# An antibody Fv against a GreA/GreB family elongation factor

The target, a GreA/GreB family elongation factor from Paenibacillus: MTHSLLLEGPRLQLLNQLVYFEDHRARFLDEHYPEQGQARSLVEKTLRIYASVLEDILEGVTFPDLHAIALIGSEIEIRYLDDGSRETYALVLPHAADPDIGRLSFLSPLGFQLLMARRGETYELDLPAGVVRVRIEGVRFTQGGETA

The starting heavy and light variable domains: VH: DVQLQESGPSLVKPSQTLSLTCSVTGDSSMFKYLSWIRKFPGNRLEYMGFVDEFKYTYYNPSLKSRISITRDTSKNQYYLDLNSVTTEDTATYYCANGNEGYWGQGTLVTVSA VL: DIVLTQSPATLSVTPGNSVSLSCRASQSVGRRLHWYQQKSHESPRLLIKYATQLVSGIPSRFSGSGSGTDFTLSINSVETEDFGMYFCQQFSLDAVTFGGGTKLEIK

Modelled complex:
Amino acid sequence: MTHSLLLEGPRLQLLNQLVYFEDHRARFLDEHYPEQGQARSLVEKTLRIYASVLEDILEGVTFPDLHAIALIGSEIEIRYLDDGSRETYALVLPHAADPDIGRLSFLSPLGFQLLMARRGETYELDLPAGVVRVRIEGVRFTQGGETA
Amino acid sequence: DVQLQESGPSLVKPSQTLSLTCSVTGDSSMFKYLSWIRKFPGNRLEYMGFVDEFKYTYYNPSLKSRISITRDTSKNQYYLDLNSVTTEDTATYYCANGNEGYWGQGTLVTVSA
Amino acid sequence: DIVLTQSPATLSVTPGNSVSLSCRASQSVGRRLHWYQQKSHESPRLLIKYATQLVSGIPSRFSGSGSGTDFTLSINSVETEDFGMYFCQQFSLDAVTFGGGTKLEIK
């Protein structure tokens, strides 16, 4: 049965994320945010919301399009509102990040602000040199965003 | 009112580690980023990297094997370590919050035998 | 990599006259460009953000214009305290770079 459902690879990846963040959230937070404080609390809250989004997708009760919201493993096409130019980023786990080729850790400032962003929406992104306004032109969940 | 102040040695020998401190005073609770920038002789500016409020770091690829930027939230201090320096690292070093337009006074570091 | 080219490299002006400083980007940066002033022995001071927005506390004789690849910093009726270096800075989602600067000096 599972063999005949190989096209459900994205669902397996999301399930693995959900299990990981449910079972290992405290260890993940201890590794990346060892000090108690507002930063750790914000990330913990965000991961709980993310897990709830994953559950909704996996259960299908509220049917958000897997390609309508930026997830860990998504490729995200953005358009700068000030000149219309476009860029594409992959949102990944911290160990798989490589900013030089557009692979953003979801914990990076850009990645964190893009996590759970919706296709077609505009956002103000707060970056080291200033604010950038963008529209999410495309979201595509890819298995290439998850590497071990 | 926010002020940034760099401190550290003004002279470092080649192959050693350059270590600088940026001390922030005043109400900086809204600082999301602290960046390090250096100005070479000849007035060229180079963006070195940042640390954010969550201690995430970004480093200029030209420096990434040698640079470390860290922060101590309890002291409201930020640190720059640049390993294995050469005379080409002679520059004035600034800490800055570019989004708010705050820059420290800068500190000249000379790398010389 | 986005390259910012500032011209002229040096600009001599008599106080009271007006000047324009140029910053050209190798590709569009929209309005994601800031202007800084740096006087001798001082830190950089932010003058203009997002190409055209005058920073609070900066004299109104400073103004910025442009978008895309061509940007101009204008100083109407230059004052003696305006002499020094001027830098443009661009930023994107994944990069921050500076121009080479223009030195404004007394004629």

The site centres on the target's Asp126 to Val132, a turn between strands that offers small side chains and exposed backbone. Beside it lie the target's nonpolar Pro109 and Phe112, and beyond them a helix carrying Ala39 and Leu42. Acidic target residues mark the edges, with Glu35 facing the heavy chain and Asp82 and Asp83 facing the light chain.

All structures and outcomes here come from computation, and none from experiment. Residues are numbered sequentially along each chain, not by an antibody convention. Each step is compared with the reference, the best design so far.

## Around the target's turn and Pro109

What happens when heavy Y33F is paired with light F91L? The pair scores below the starting design and is dropped. Heavy Phe33 keeps the ring's packing but, without a hydroxyl, loses the hydrogen bond to the backbone of target Asp126. Light Leu91 no longer reaches target Val132. Either loss could matter.

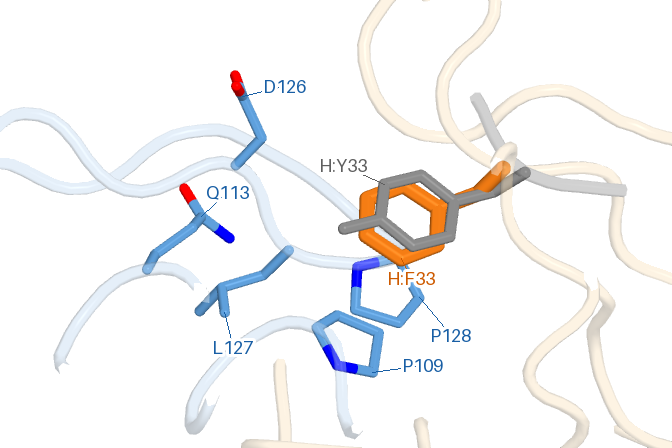
Heavy Y33F beside target Pro109 and Asp126 to Pro128, with the old side chain gray, the new one orange and target residues blue. These views use one predicted model apiece and draw its polar contacts as dashes; the text goes by what most predictions agree on, which may be fewer bonds.

And if heavy Y33F comes with heavy G98L instead? This design scores above the reference and takes its place. The same hydrogen bond goes, but heavy Leu98 rests against target Ala129, which glycine only grazed. The hydroxyl is dispensable in this setting, and filling the space beside the turn plausibly supplies the gain.

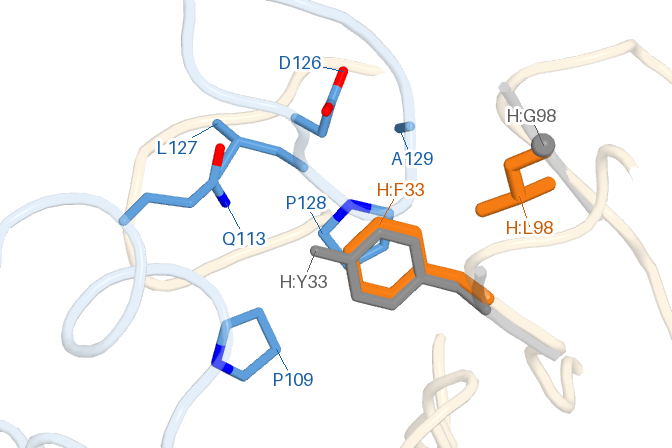
Heavy Y33F and G98L with target Pro109 and Asp126 to Ala129.

What do heavy D52W and light D94E do to that design? They score above it, and both swaps carry forward. Heavy Asp52 touched only target Pro109, whereas tryptophan spreads across Ser108, Pro109 and Phe112. Light Glu94 makes just glancing contacts. A broad ring probably suits this nonpolar patch better than a carboxylate, although the step does not separate the swaps.

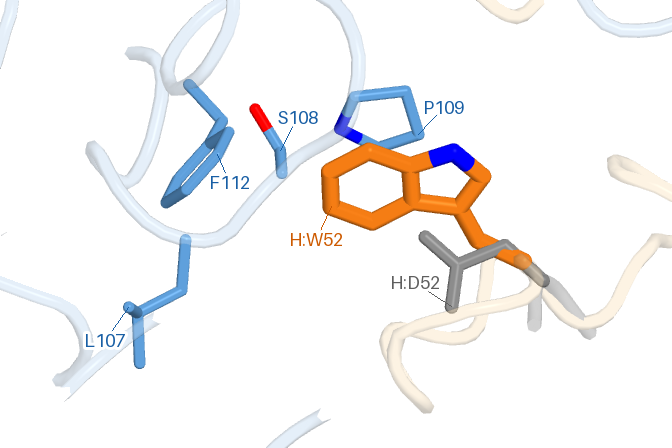
Heavy D52W with target Ser108, Pro109 and Phe112.

## The target's Asp126, Asp82 and Asp83

How does heavy N99K fare alongside light R32A? The result scores below the reference. Heavy Lys99 gains a salt bridge to target Asp126 but gives up asparagine's hydrogen bonds to the backbone of Leu127 and Gly130. Light Ala32 loses both the salt bridge to target Asp82 and the packing against Tyr80 and Val132.

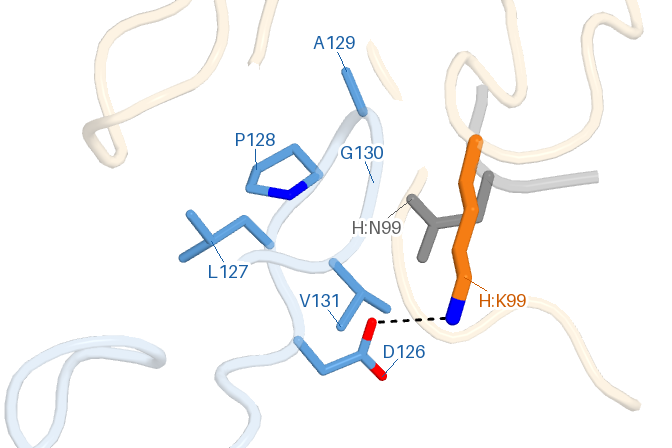
Heavy N99K along target Asp126 to Val131.

Suppose heavy N99K comes with light G30S and L93K: what then? The design scores about level, so the reference stands. Heavy Lys99 again pairs with target Asp126, and light Ser30 hydrogen-bonds to target Asp82 and Asp83, while light Lys93 loses leucine's close fit against target Tyr89 and Leu110. Since heavy Lys99 is tolerated here, suspicion for the previous drop leans toward light R32A.

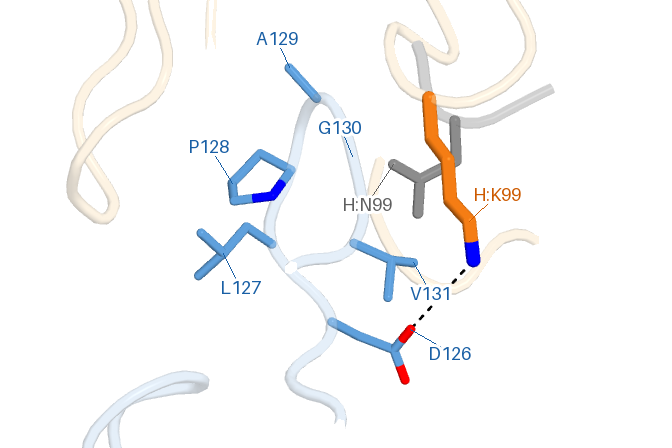
Heavy N99K near target Asp126, Pro128, Gly130 and Val131.

## Heavy CDR2 and the neighbouring loops

What follows from heavy W52R with light G30I and Y50K? The variant scores far below the reference. It cannot be placed reliably on the target, so its contacts are unknown. The replaced residues provided the tryptophan's cover of target Pro109 and Phe112, a backbone hydrogen bond from light Gly30 to target Asp83, and light Tyr50's bond to the backbone of target Val131.

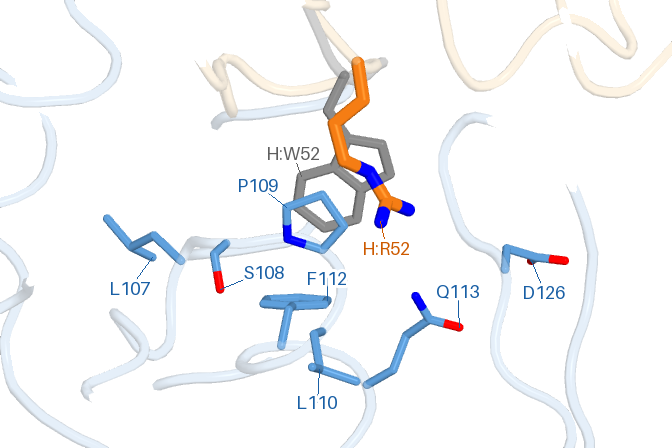
Heavy W52R laid onto the earlier design's pose, near target Ser108, Pro109 and Phe112.

Where does heavy W52K land when joined by light Q89W? It too scores far below. Heavy Lys52 holds on to target Pro109 but loses Ser108 and Phe112. Light Trp89 presses against target Ala129, while heavy Asn99 loses its bond to the backbone of target Leu127. Both an uncovered patch and crowding at the turn are possible causes.

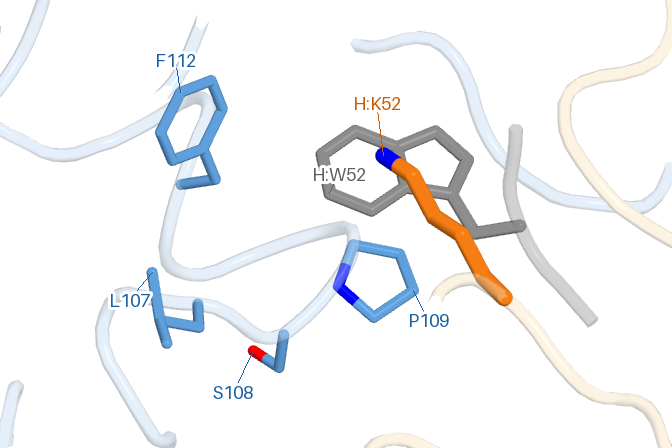
Heavy W52K with target Ser108, Pro109 and Phe112.

Do heavy F54L and light R32M shift the balance? They score about even with the reference and are not kept. Heavy Leu54 trades target Gln38 for Phe112, retains Ala39 and Leu42, and hydrogen-bonds through its backbone to target Tyr33. Light Met32 loses the salt bridge but, unlike alanine, still lies against target Tyr80 and Val132. Packing may therefore matter more than charge at light position 32.

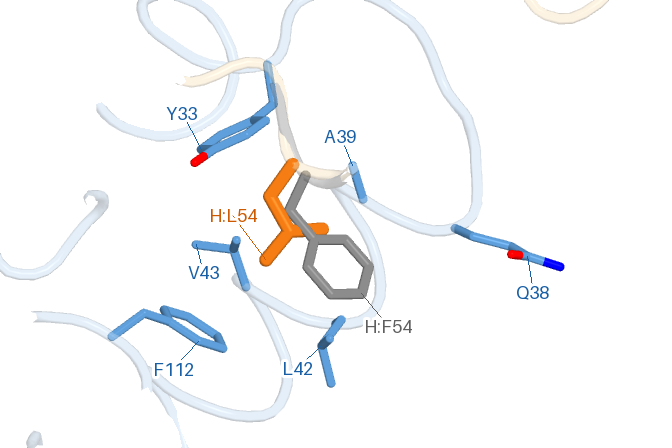
Heavy F54L among target Tyr33, Ala39, Leu42 and Phe112.

What about branched side chains, through heavy W52V and Y56I? Together they score far below the reference. Heavy Ile56 meets the same target residues as tyrosine did, Leu107 to Pro109. Heavy Val52 reaches only target Pro109, and heavy Phe54 comes away from target Leu42. The contacts point mainly to the missing tryptophan.

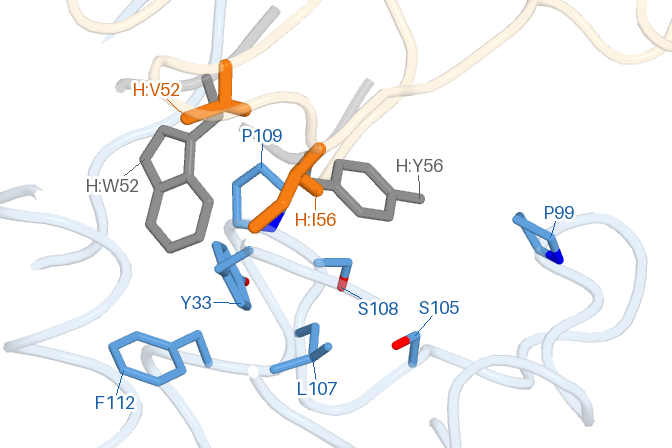
Heavy Y56I and W52V with target Leu107 to Pro109 and Phe112.

How do heavy S35V, W52A and K55V behave together? This combination scores below the reference. Heavy Ala52 scarcely reaches target Pro109, heavy Val55 stays against target Tyr33 but loses the salt bridge to Glu35, and heavy Val35 makes no lasting contact. Nothing in these contacts explains why the drop is milder than with valine at heavy position 52.

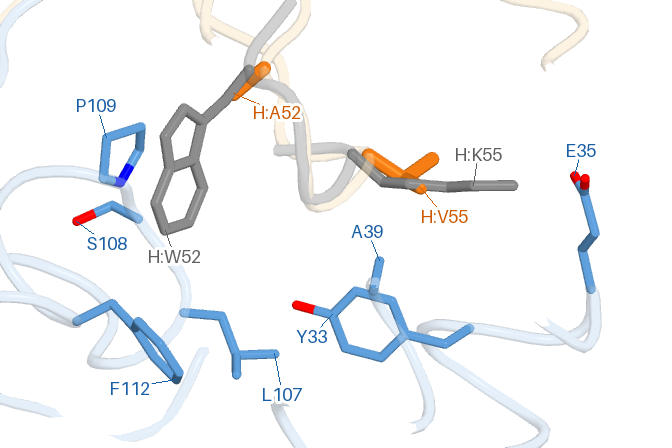
Heavy K55V and W52A with target Tyr33, Glu35, Pro109 and Phe112.

What comes of the conservative swaps heavy W52Y and L98I? They score below the reference. Heavy Tyr52, though aromatic, contacts only target Pro109, which suggests that the ring's extent matters. Heavy Ile98 adds contact with target Pro128, while heavy Asn99 exchanges its bonds to target Leu127 and Gly130 for a backbone bond to Pro128.

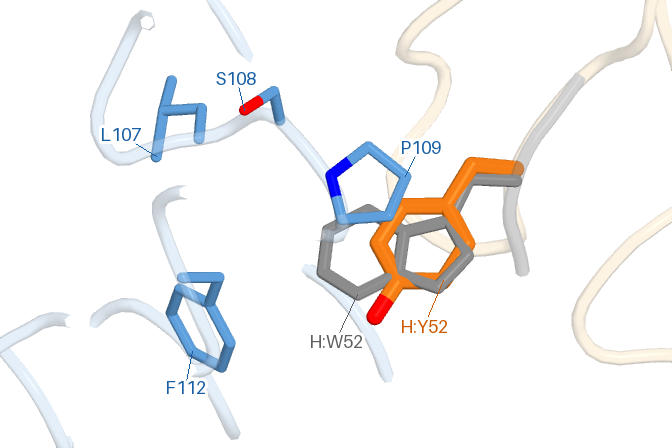
Heavy W52Y with target Ser108, Pro109 and Phe112.

## Both sides of the turn

What is the effect of heavy K32L with heavy L98M? The design scores below the reference. Heavy Leu32 still touches target Asp126 but cannot pair with its charge. Heavy Met98 keeps contact with target Ala129, although heavy Asn99 loses it. The broken salt bridge is a likely contributor, since a hydrocarbon offers a carboxylate little in return for displaced water.

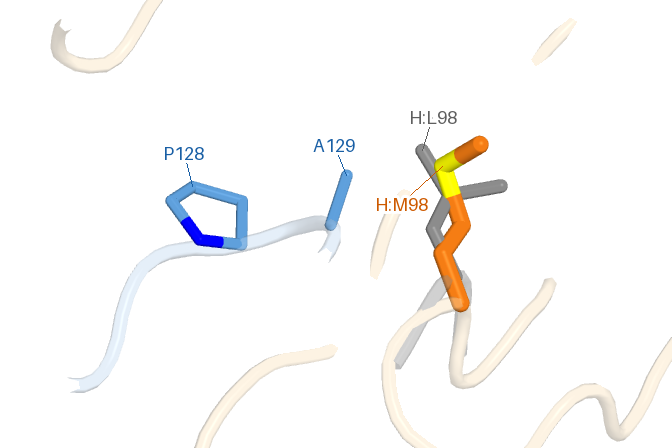
Heavy L98M beside target Pro128 and Ala129.

And heavy W52V combined with light F91M? This step scores far below the reference. Light Met91 preserves the contacts with target Leu127, Ala129 and Gly130, whereas heavy Val52 again leaves target Ser108 and Phe112 uncovered. A large drop with different partners strengthens the case against valine at this position.

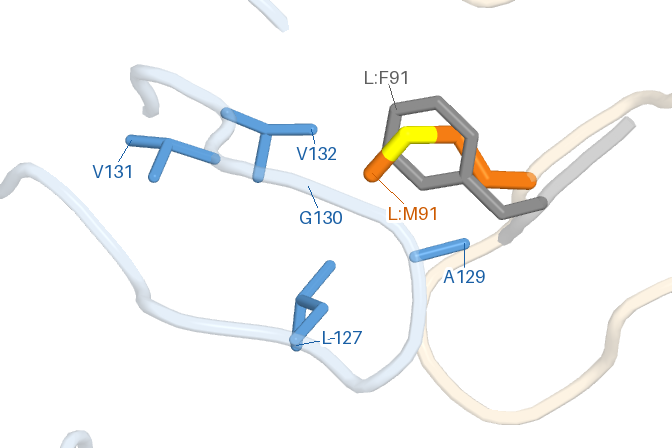
Light F91M with target Leu127, Ala129, Gly130 and Val132.

## Light CDR3 and the target's Tyr89

What do new charges bring, in the form of light G30E and L93R? The design scores on a par with the reference, which stays. Light Arg93 forms a salt bridge with target Glu87 but leaves Leu110. Light Glu30 puts a negative charge beside target Asp83, and light Arg32 loses its bridge to target Asp82. Gains and losses may simply cancel.

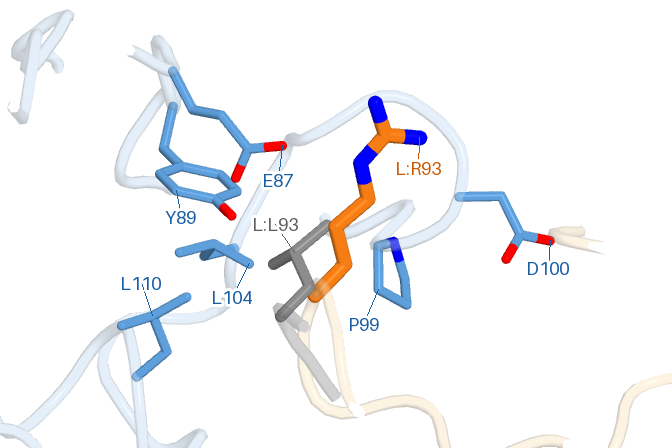
Light L93R near target Glu87, Tyr89 and Leu110.

How does heavy F54L do with light S92D and L93K? The trio scores above the reference, and all three swaps are kept. Heavy Leu54 again reaches target Phe112 and bonds to target Tyr33. Light Lys93 now lies against target Tyr89, Pro99, Leu104 and Leu110, a reminder that much of a lysine is hydrocarbon. Light Asp92 only brushes the turn. F54L and L93K each appeared earlier in steps that scored level, so light Asp92 may help seat the loop, but no swap can claim the gain alone.

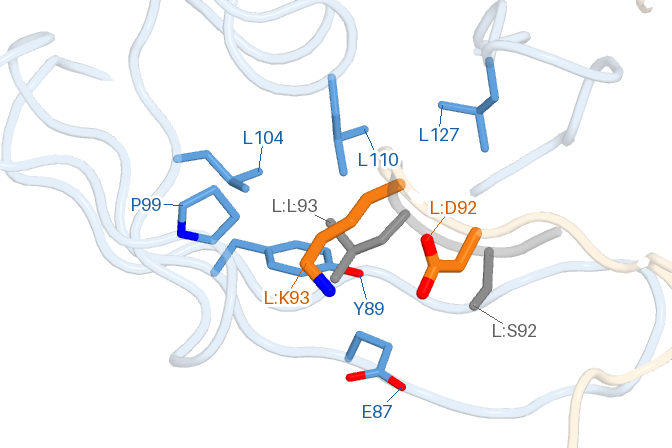
Light L93K and S92D with target Tyr89, Pro99, Leu104, Leu110 and Leu127.

## The helix edge and the tip of the turn

What happens with heavy L54R, K55R and L98F? They score far below the new reference. The contacts change too little to explain it: heavy Arg54 loses target Ala39, heavy Arg55 keeps the bridge to target Glu35, and heavy Phe98 still meets target Ala129. Charge beside a nonpolar surface, or excess bulk at the turn, might be responsible.

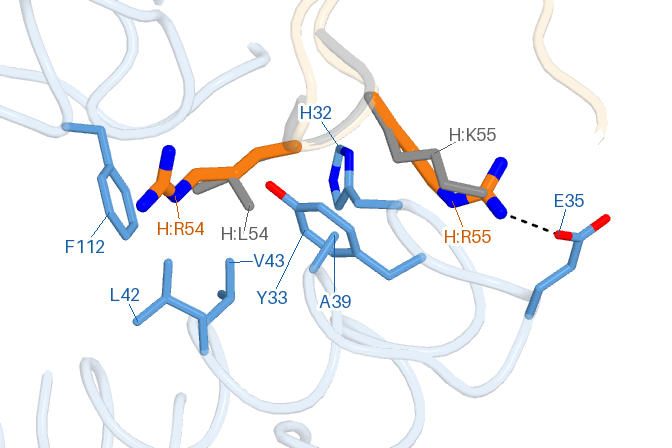
Heavy L54R and K55R with target Tyr33, Glu35, Leu42 and Phe112.

Where do light F91L and V96R leave the design? It scores far below the reference. Light Leu91 keeps only target Ala129, losing Leu127, Gly130 and Val132. Light Arg96 moves against target Pro128 and Ala129, while heavy Leu98 and Asn99 lose their packing on that alanine. The long, charged side chain may be displacing its neighbours.

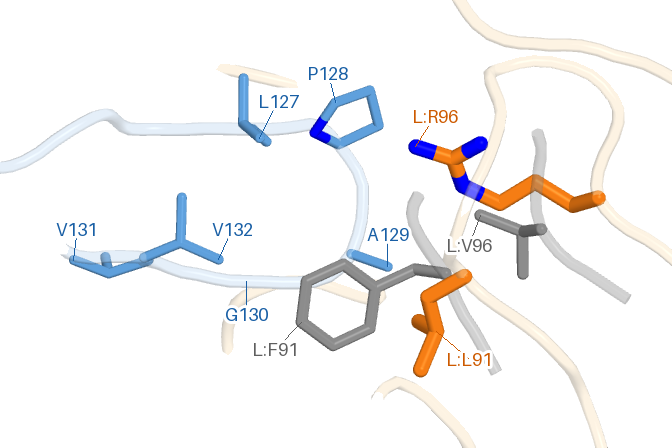
Light F91L and V96R along target Leu127 to Val132.

## What this target wants

The best design carries heavy Y33F, D52W, F54L and G98L with light S92D, L93K and D94E. It scores far above the start, and its interface is predicted with confidence.

Its sequence: VH: DVQLQESGPSLVKPSQTLSLTCSVTGDSSMFKFLSWIRKFPGNRLEYMGFVWELKYTYYNPSLKSRISITRDTSKNQYYLDLNSVTTEDTATYYCANLNEGYWGQGTLVTVSA VL: DIVLTQSPATLSVTPGNSVSLSCRASQSVGRRLHWYQQKSHESPRLLIKYATQLVSGIPSRFSGSGSGTDFTLSINSVETEDFGMYFCQQFDKEAVTFGGGTKLEIK

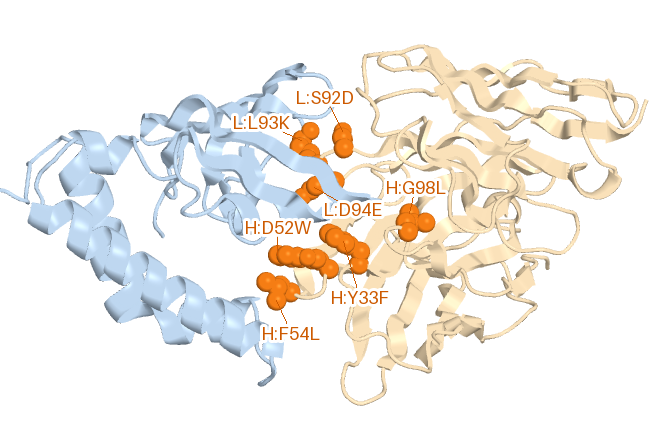
The whole final complex, with the target pale blue, the binder pale orange and side chains that differ from the start as orange spheres.

Because swaps always come in groups, the lessons for single positions are inferences. The predictions most clearly favor tryptophan at heavy position 52, spanning target Ser108, Pro109 and Phe112. Every design that replaces it scores lower, even with tyrosine. Heavy Phe33, Phe50 and Tyr56 complete an aromatic surround for that proline, and heavy Leu54 extends nonpolar contact to the helix.

At the turn, the predictions favor leucine at heavy 98 and phenylalanine at light 91, with heavy Asn99, light His34 and light Tyr50 hydrogen-bonding to the target's backbone. They also favor keeping heavy Lys32 and Lys55 opposite target Asp126 and Glu35. At light 32 and 93, side chains long enough to reach target Tyr80 and Tyr89 appear to matter more than salt bridges, and light Lys93 does best in the company of light Asp92 and heavy Leu54.

The combinations to avoid for predicted binding shrink heavy 52 or light 91, cut light 32 back to alanine, put arginine at heavy 54, or crowd the turn with a large ring or arginine at heavy 98, light 89 or light 96.